Client: What surface does the binder cover?

Consultant: A mostly helical face of the arginine repressor from an Oscillospiraceae bacterium, where hydrophobic side chains lie among charged ones, bordered by loops. All structures and binding effects here are computed estimates, untested by experiment.

Client: The target reads: MTKSNRLMLIKDIVENNTISTQQDLMNYLSEHGFEITQATVSRDMKELGLTKALNENGVYCYRLPKSASTNEVISKFRRIFRESVISLKISGNIVIIKCFTGMGNAACEALDIMEFEQILGTIAGDNTIFAVVESADKGEELISELNKLLGV

The starting binder, 91 residues long, reads: SDDEREFREIQEYAGRFLNIVEAFLDGDDEKIEEYRERIRDADADELADVLDDAYDDADDASDDDEFLRLLRSFKDDIKAELERYRRRRRR

Structure prediction before any mutation:
């Protein structure tokens, strides 16, 4: 809890301010009531994956890694998938995803970007995606996750 | 009639497309409502125009080229269905 709140605050500080040094970050944390050591800040920064890069003003400062930005991209592709898909079925280790005519490739690209671990591979036609999974149990797991995306 | 069912199905596709665009036009509820009314009342030519206009709004609101490419693909597939509908009605 306290560590989780500290990490969230560090993310907010770095996203909303130009932080060029660990001391800058420690000063902001102190202003918010967190008195922590440089060793703790250093470990937190490594855990968040912070790196120095130039910002839009040409100042060298700490930035969050692209993985947070990747989650926003995944959210957009999740919506494309949801709007393209008619129904889901399973046959053994194949999950069959029916799409509106012509939407199969777009839906499959969106599915691939979401990188579901259960999927060994996909093939798409005009209105159908076959997603191959390791087992029927993994197929049921995938169906459950895809249904959450479809709002069911 | 079968013609009316087919066109309403294409209108549903356009509505789904607009649902995607709506996520990028937060705070512009009047424009989204206008698009929904246009889809509901459209003939085939008007429906094609709505799709292009809504895509242009999403393009203006986003700099994500990969997302815009897929969104354009979705739009173009709907317009292809619409063109097939038009051709079947010309004799």
């Amino acid at each position: 809890m306290t560590k989780s709140n500290r990490l969230m605050l560090i993310k907010d500080i770095v996203e909303n301010n130009t932080i060029s040094t660990q001391q800058d970050l420690m000063n902001y944390l102190s202003e918010h009531g967190f008195e922590i050591t440089q060793a703790t800040v250093s470990r937190d920064m490594k855990e968040l994956g912070l790196t120095k890069a130039l910002n839009e003003n040409g100042v060298y400062c700490y930035r969050l890694p692209k993985s947070a930005s990747t989650n926003e991209v995944i959210s957009k592709f999740r919506r494309i998938f949801r709007e393209s898909v008619i129904s889901l079925k399973i046959s053994g280790n194949i999950v069959i995803i029916k799409c509106f005519t012509g939407m199969g490739n777009a839906a499959c690209e969106a599915l691939d970007i979401m990188e579901f671990e259960q999927i060994l591979g996909t093939i798409a036609g005009d209105n159908t995606i076959f997603a191959v999974v390791e087992s029927a149990d993994k197929g049921e797991e995938l169906i459950s996750e895809l249904n959450k995306l479809l709002g069911v | 009639s079968d013609d009316e069912r087919e066109f309403r199905e294409i209108q549903e596709y356009a509505g789904r497309f607009l649902n995607i665009v709506e996520a990028f036009l937060d705070g512009d509820d009047e424009k989204i409502e206008e698009y929904r009314e246009r889809i509901r009342d459209a003939d085939a030519d008007e429906l094609a125009d709505v799709l292009d206009d809504a895509y242009d709004d999403a393009d203006d609101a986003s700099d994500d080229d990969e997302f815009l490419r897929l969104l354009r693909s979705f739009k173009d597939d709907i317009k292809a269905e619409l063109e097939r509908y038009r051709r079947r009605r010309r004799r």

Would changing the binder's isoleucine 20 to phenylalanine help or hurt the interaction?

Consultant: Hurt, by prediction. Ile20, in the binder's first helix, nestles against the target's Arg79, Ile80 and Glu83. The mutant has no reliable docking arrangement, perhaps because a ring is too bulky there. The starting design remains the parent, our best so far.

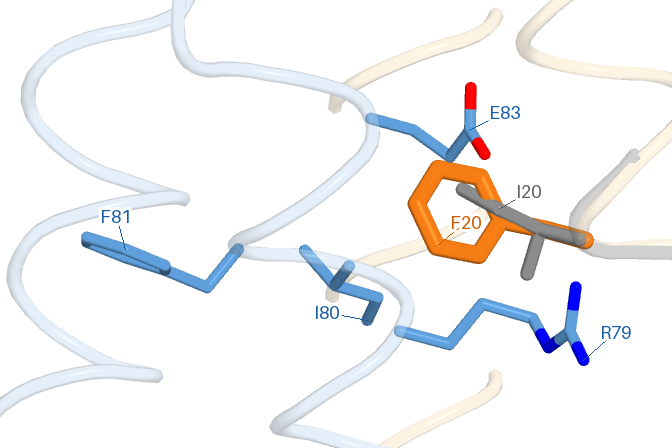
Isoleucine 20 to phenylalanine near target Arg79, Ile80 and Glu83, with the old side chain gray, the new orange and target residues blue. Each close-up shows one of several predicted models, with close polar atoms joined by dashes; the description keeps to bonds found in a majority of the models.

Client: Would arginine 16 to alanine with isoleucine 20 to proline be worth keeping?

Consultant: No, predicted binding declines. The binder's Arg16 forms a salt bridge with target Glu83 and leans on target Phe100. Alanine cannot supply that charge, and proline tends to disrupt helices. Either could explain why the mutant's placement is uncertain.

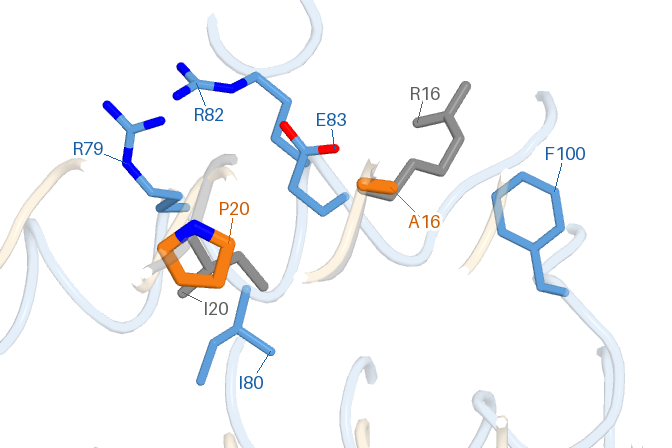
Arginine 16 to alanine and isoleucine 20 to proline, near target Ile80, Glu83 and Phe100.

Client: Does combining asparagine 19 to leucine, alanine 23 to methionine and aspartate 64 to phenylalanine enhance affinity over the parent?

Consultant: No, modelled affinity is diminished. In the parent, Asn19 has a backbone hydrogen bond with target Arg79, Ala23 touches that same arginine, and the loop residue Asp64 pairs with target Lys76. No convincing complex emerges, possibly because these greasy replacements suit charged neighbours poorly.

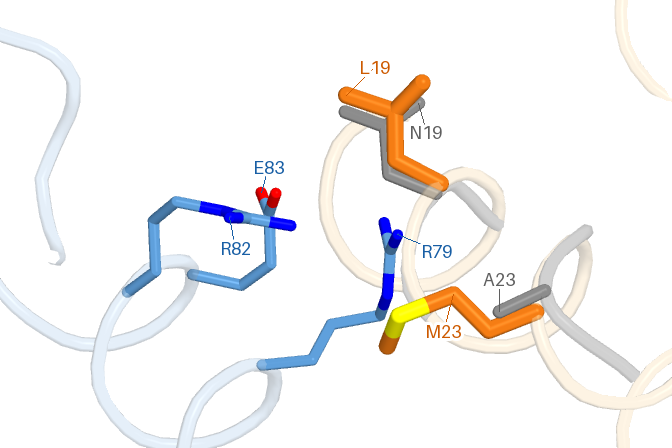
Asparagine 19 to leucine and alanine 23 to methionine, near target Arg79 and Glu83.

Client: Is asparagine 19 to valine with phenylalanine 67 to tryptophan an improvement?

Consultant: No, it's a predicted step backward. Phe67, in the binder's fourth helix, lies against the target's Lys76, Phe77 and Ile80. Tryptophan may fit there less well, while valine gives up asparagine's polar side chain. Without a trustworthy structure, the cause stays open.

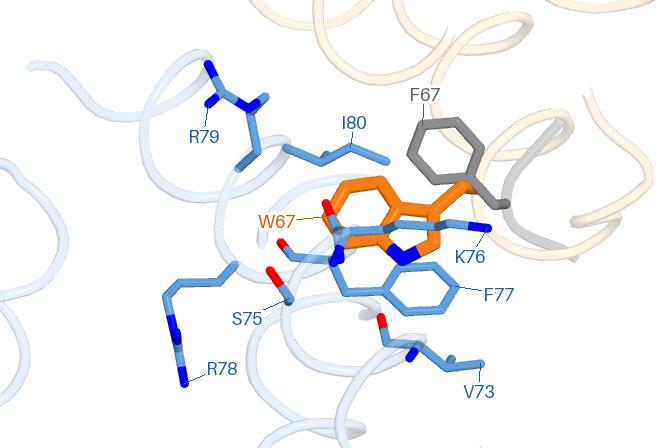
Phenylalanine 67 to tryptophan, near target Lys76, Phe77 and Ile80.

Client: How would you classify tyrosine 13 to methionine: enhancing, neutral or detrimental?

Consultant: Neutral, as computed. The binder's Tyr13 rests on target Phe100; methionine keeps that contact and reaches target Met103. Binder Glu12 also meets Phe100, but binder Glu81 comes near the similarly charged target Asp126, which may offset any gain. The parent stays.

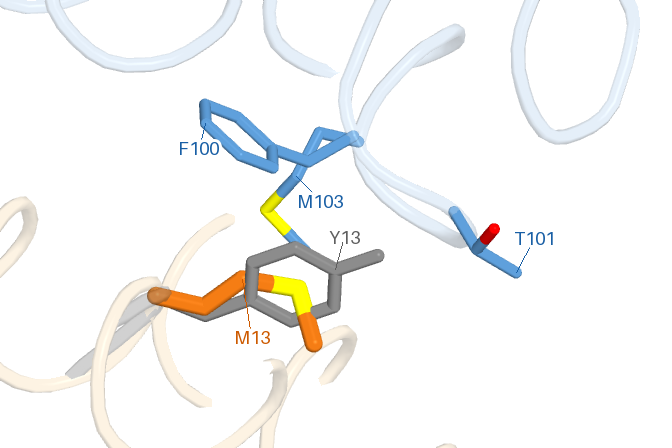
Tyrosine 13 to methionine, near target Phe100 and Met103.

Client: Is complex formation favoured by phenylalanine 24 to asparagine, phenylalanine 67 to leucine and arginine 69 to asparagine together?

Consultant: Disfavoured, in the prediction, with no dependable binding position. The parent's Phe24 only grazes target Lys76, but its Phe67 covers hydrophobic surface and its Arg69 forms a salt bridge with target Glu109. Losing the ring at 67 or the charge at 69 could each matter.

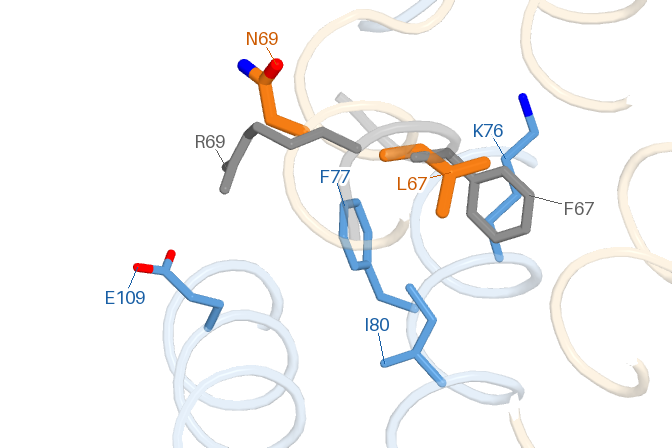
Phenylalanine 67 to leucine and arginine 69 to asparagine, near target Phe77, Ile80 and Glu109.

Client: Would glutamate 66 to threonine, leucine 70 to valine and aspartate 77 to glycine help or hurt?

Consultant: Help, and by a large predicted margin, so this mutant becomes the parent. All three sit in the fourth helix. Thr66 settles onto target Phe77, which glutamate hardly reached. Val70 retains leucine's contacts with target Phe77, Ile80 and Glu109, and adds Ala106. Gly77 just brushes target Gly102 and Met103, where aspartate pressed against them.

Elsewhere, binder Ser73 and Phe74 gain target Ala106, and Phe74 also reaches target Ser84, though Asn19 loses its backbone hydrogen bond. Smaller, uncharged side chains may let the helix sit closer, but no single mutation can be credited.

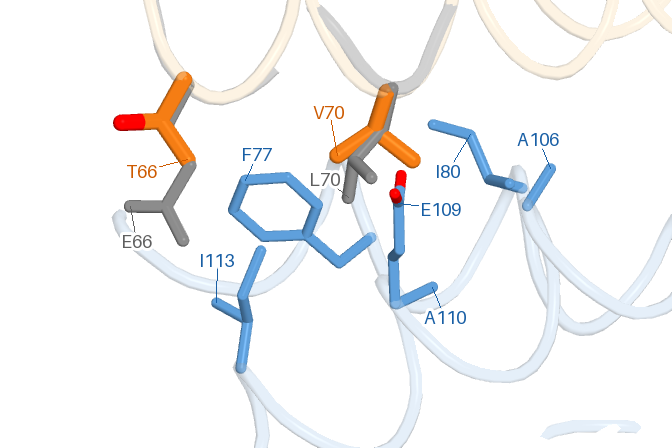
Glutamate 66 to threonine and leucine 70 to valine, near target Phe77, Ile80, Ala106 and Glu109.

Client: Would aspartate 3 to phenylalanine with serine 73 to methionine be worth adopting?

Consultant: Yes, predicted binding improves, and both carry forward. Serine touched target Ala106; the longer, flexible methionine spreads across target Asn105, Ala106 and Glu109. Binder position 3 makes no lasting target contact either way, so the added packing is a plausible explanation, though it isn't tested alone.

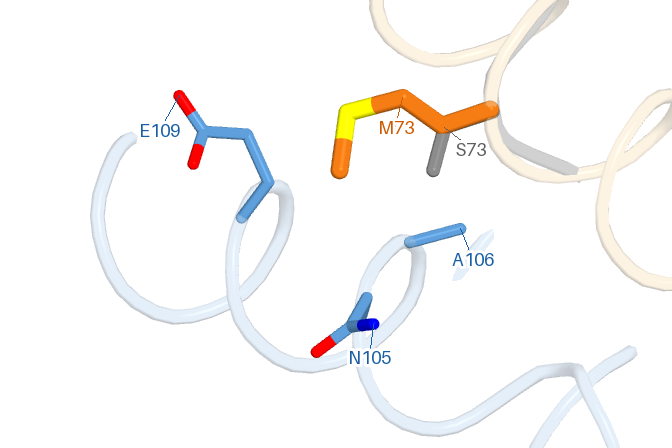
Serine 73 to methionine, near target Asn105, Ala106 and Glu109.

Client: Does the mutant with glutamate 12 to methionine, isoleucine 20 to phenylalanine and methionine 73 to glutamine show enhanced affinity?

Consultant: No, computed affinity is greatly diminished, and the docking is unresolved. The parent's Glu12 has no consistent target contact. Phenylalanine at 20 already fared worse alone, and glutamine may give up methionine's packing, so both are suspects.

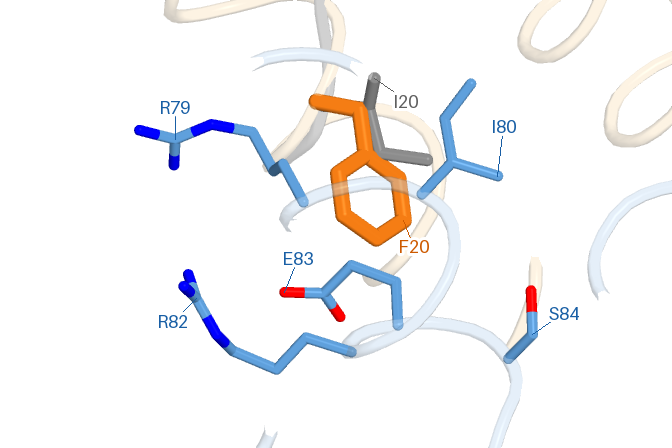
Isoleucine 20 to phenylalanine, near target Arg79, Ile80 and Glu83.

Client: Is arginine 16 to aspartate an improvement on the parent?

Consultant: No, it's a big step backward in the modelling, leaving no credible complex. A negative side chain replaces the positive partner of target Glu83, probably turning attraction into repulsion, and is likely too short to cover target Phe100.

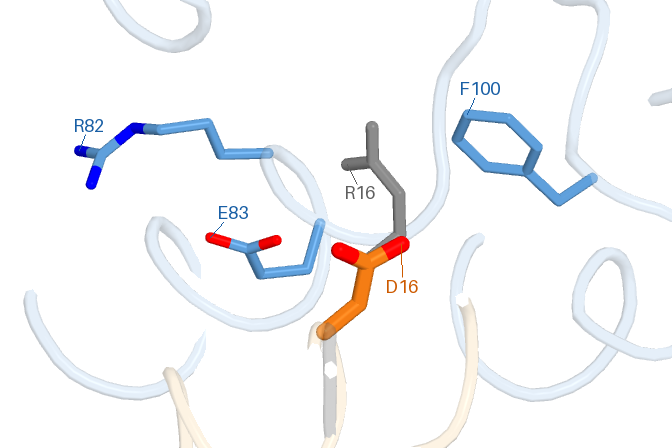
Arginine 16 to aspartate, near target Glu83 and Phe100.

Client: How would you classify arginine 16 to tyrosine, isoleucine 20 to threonine and phenylalanine 74 to tyrosine together?

Consultant: Strongly detrimental, by prediction. The parent's Phe74 fits against the target's Glu83, Ser84, Met103 and Ala106, where an added hydroxyl might be hard to bury. The mutant also loses the charge at 16 and makes position 20 more polar. Its placement is too uncertain to apportion blame.

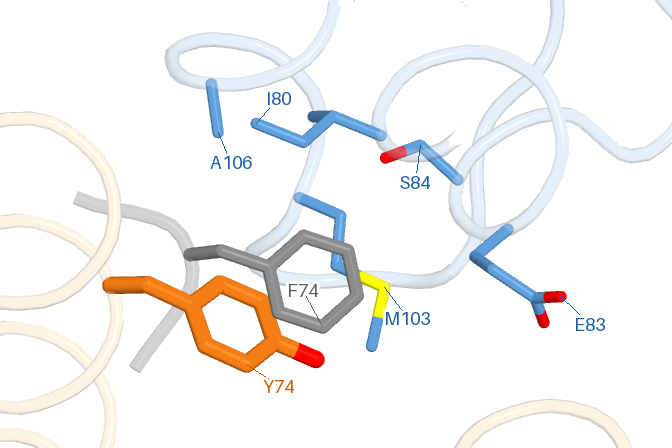
Phenylalanine 74 to tyrosine, near target Glu83, Ser84, Met103 and Ala106.

Client: Is complex formation favoured or disfavoured by valine 70 to glutamine with phenylalanine 74 to arginine?

Consultant: Heavily disfavoured, as modelled, with no clear bound arrangement. In the parent, these residues cover the target's hydrophobic Phe77, Ile80, Met103 and Ala106. Burying an amide and a charge there is probably costly, even with acidic residues nearby.

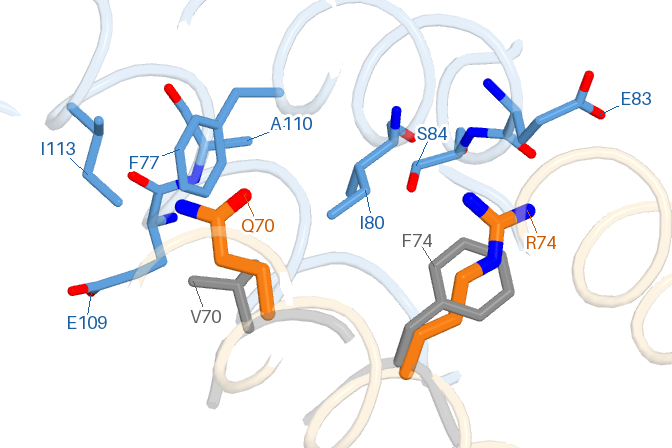
Valine 70 to glutamine and phenylalanine 74 to arginine, near target Phe77, Ile80 and Glu83.

Client: Would methionine 73 to glutamine with glycine 77 to alanine help or hurt?

Consultant: Hurt badly, the prediction says. Gln73 only skims target Ala106 and Glu109, and loses methionine's contact with Asn105. Ala77 presses on target Gly102 and Met103, while binder Phe74 slips off Ala106. The extra methyl may prop the helix away, or glutamine may simply pack poorly.

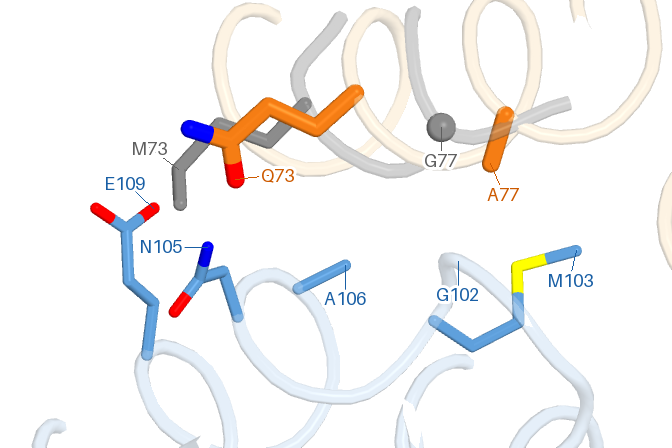
Methionine 73 to glutamine and glycine 77 to alanine, near target Gly102, Met103, Ala106 and Glu109.

Client: Would glutamate 81 to asparagine be worth keeping?

Consultant: Yes, binding is expected to improve, making this the new parent. Glutamate, in the fourth helix, merely rested on Thr101 in a target loop. Asparagine keeps that contact and adds a hydrogen bond to Thr101's backbone. Its neutral amide can both donate and accept hydrogen bonds, which probably suits that loop.

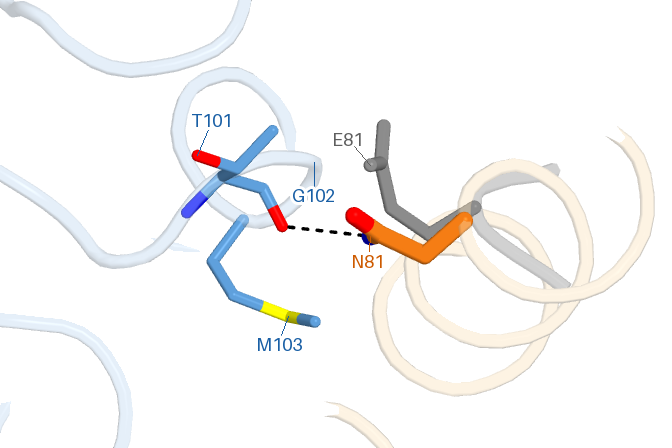
Glutamate 81 to asparagine, near target Thr101 and Gly102.

Client: Does arginine 16 to glutamate enhance affinity over that parent?

Consultant: No, predicted affinity is sharply diminished. Glu16 finds a salt bridge with target Arg79, but loses target Phe100 and puts negative charge beside target Glu83. Binder Asn19 and Ile20 both lose contact with Glu83, including Asn19's hydrogen bond. A new contact between binder Arg84 and target Thr101 apparently cannot compensate.

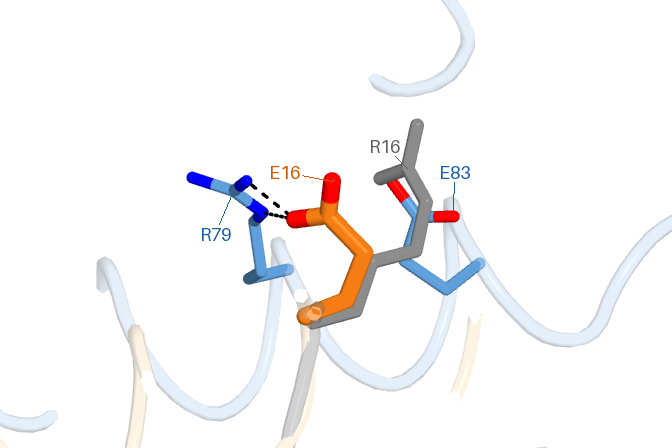
Arginine 16 to glutamate, near target Arg79 and Glu83.

Client: Which design is best overall?

Consultant: The parent carrying Phe3, Thr66, Val70, Met73, Gly77 and Asn81. It is predicted to bind far better than the start, with a confidently modelled interface. It reads: SDFEREFREIQEYAGRFLNIVEAFLDGDDEKIEEYRERIRDADADELADVLDDAYDDADDASDDDTFLRVLRMFKDGIKANLERYRRRRRR

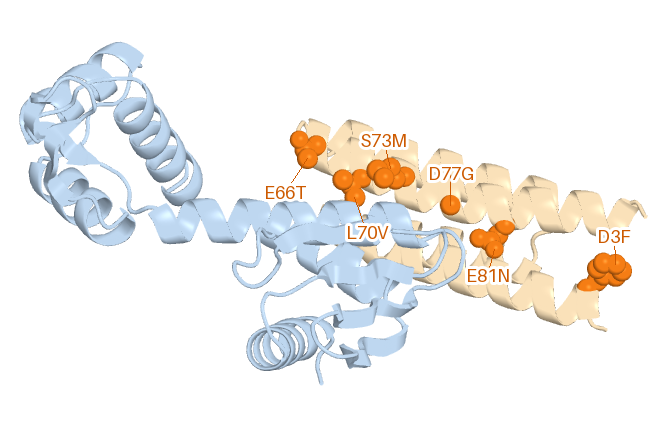
The whole final complex, target pale blue and binder pale orange, with side chains that differ from the start as orange spheres.

Client: So what does this target want from a binder?

Consultant: The predictions favour hydrophobic packing ringed by matched polar groups. Binder Ile20, Phe67, Val70, Met73 and Phe74 cover the target's Phe77, Ile80, Met103 and Ala106. Around them, binder Arg16, Asp64 and Arg69 pair with target Glu83, Lys76 and Glu109 respectively, and a neutral amide at 81 meets the backbone of target Thr101. Binder position 13 accepts tyrosine or methionine.

The clearest things to avoid are an acid at 16 and phenylalanine at 20. The predictions also lean toward threonine at 66 and glycine at 77, and away from polar residues at 70, 73 and 74, though that evidence comes only from combined mutations.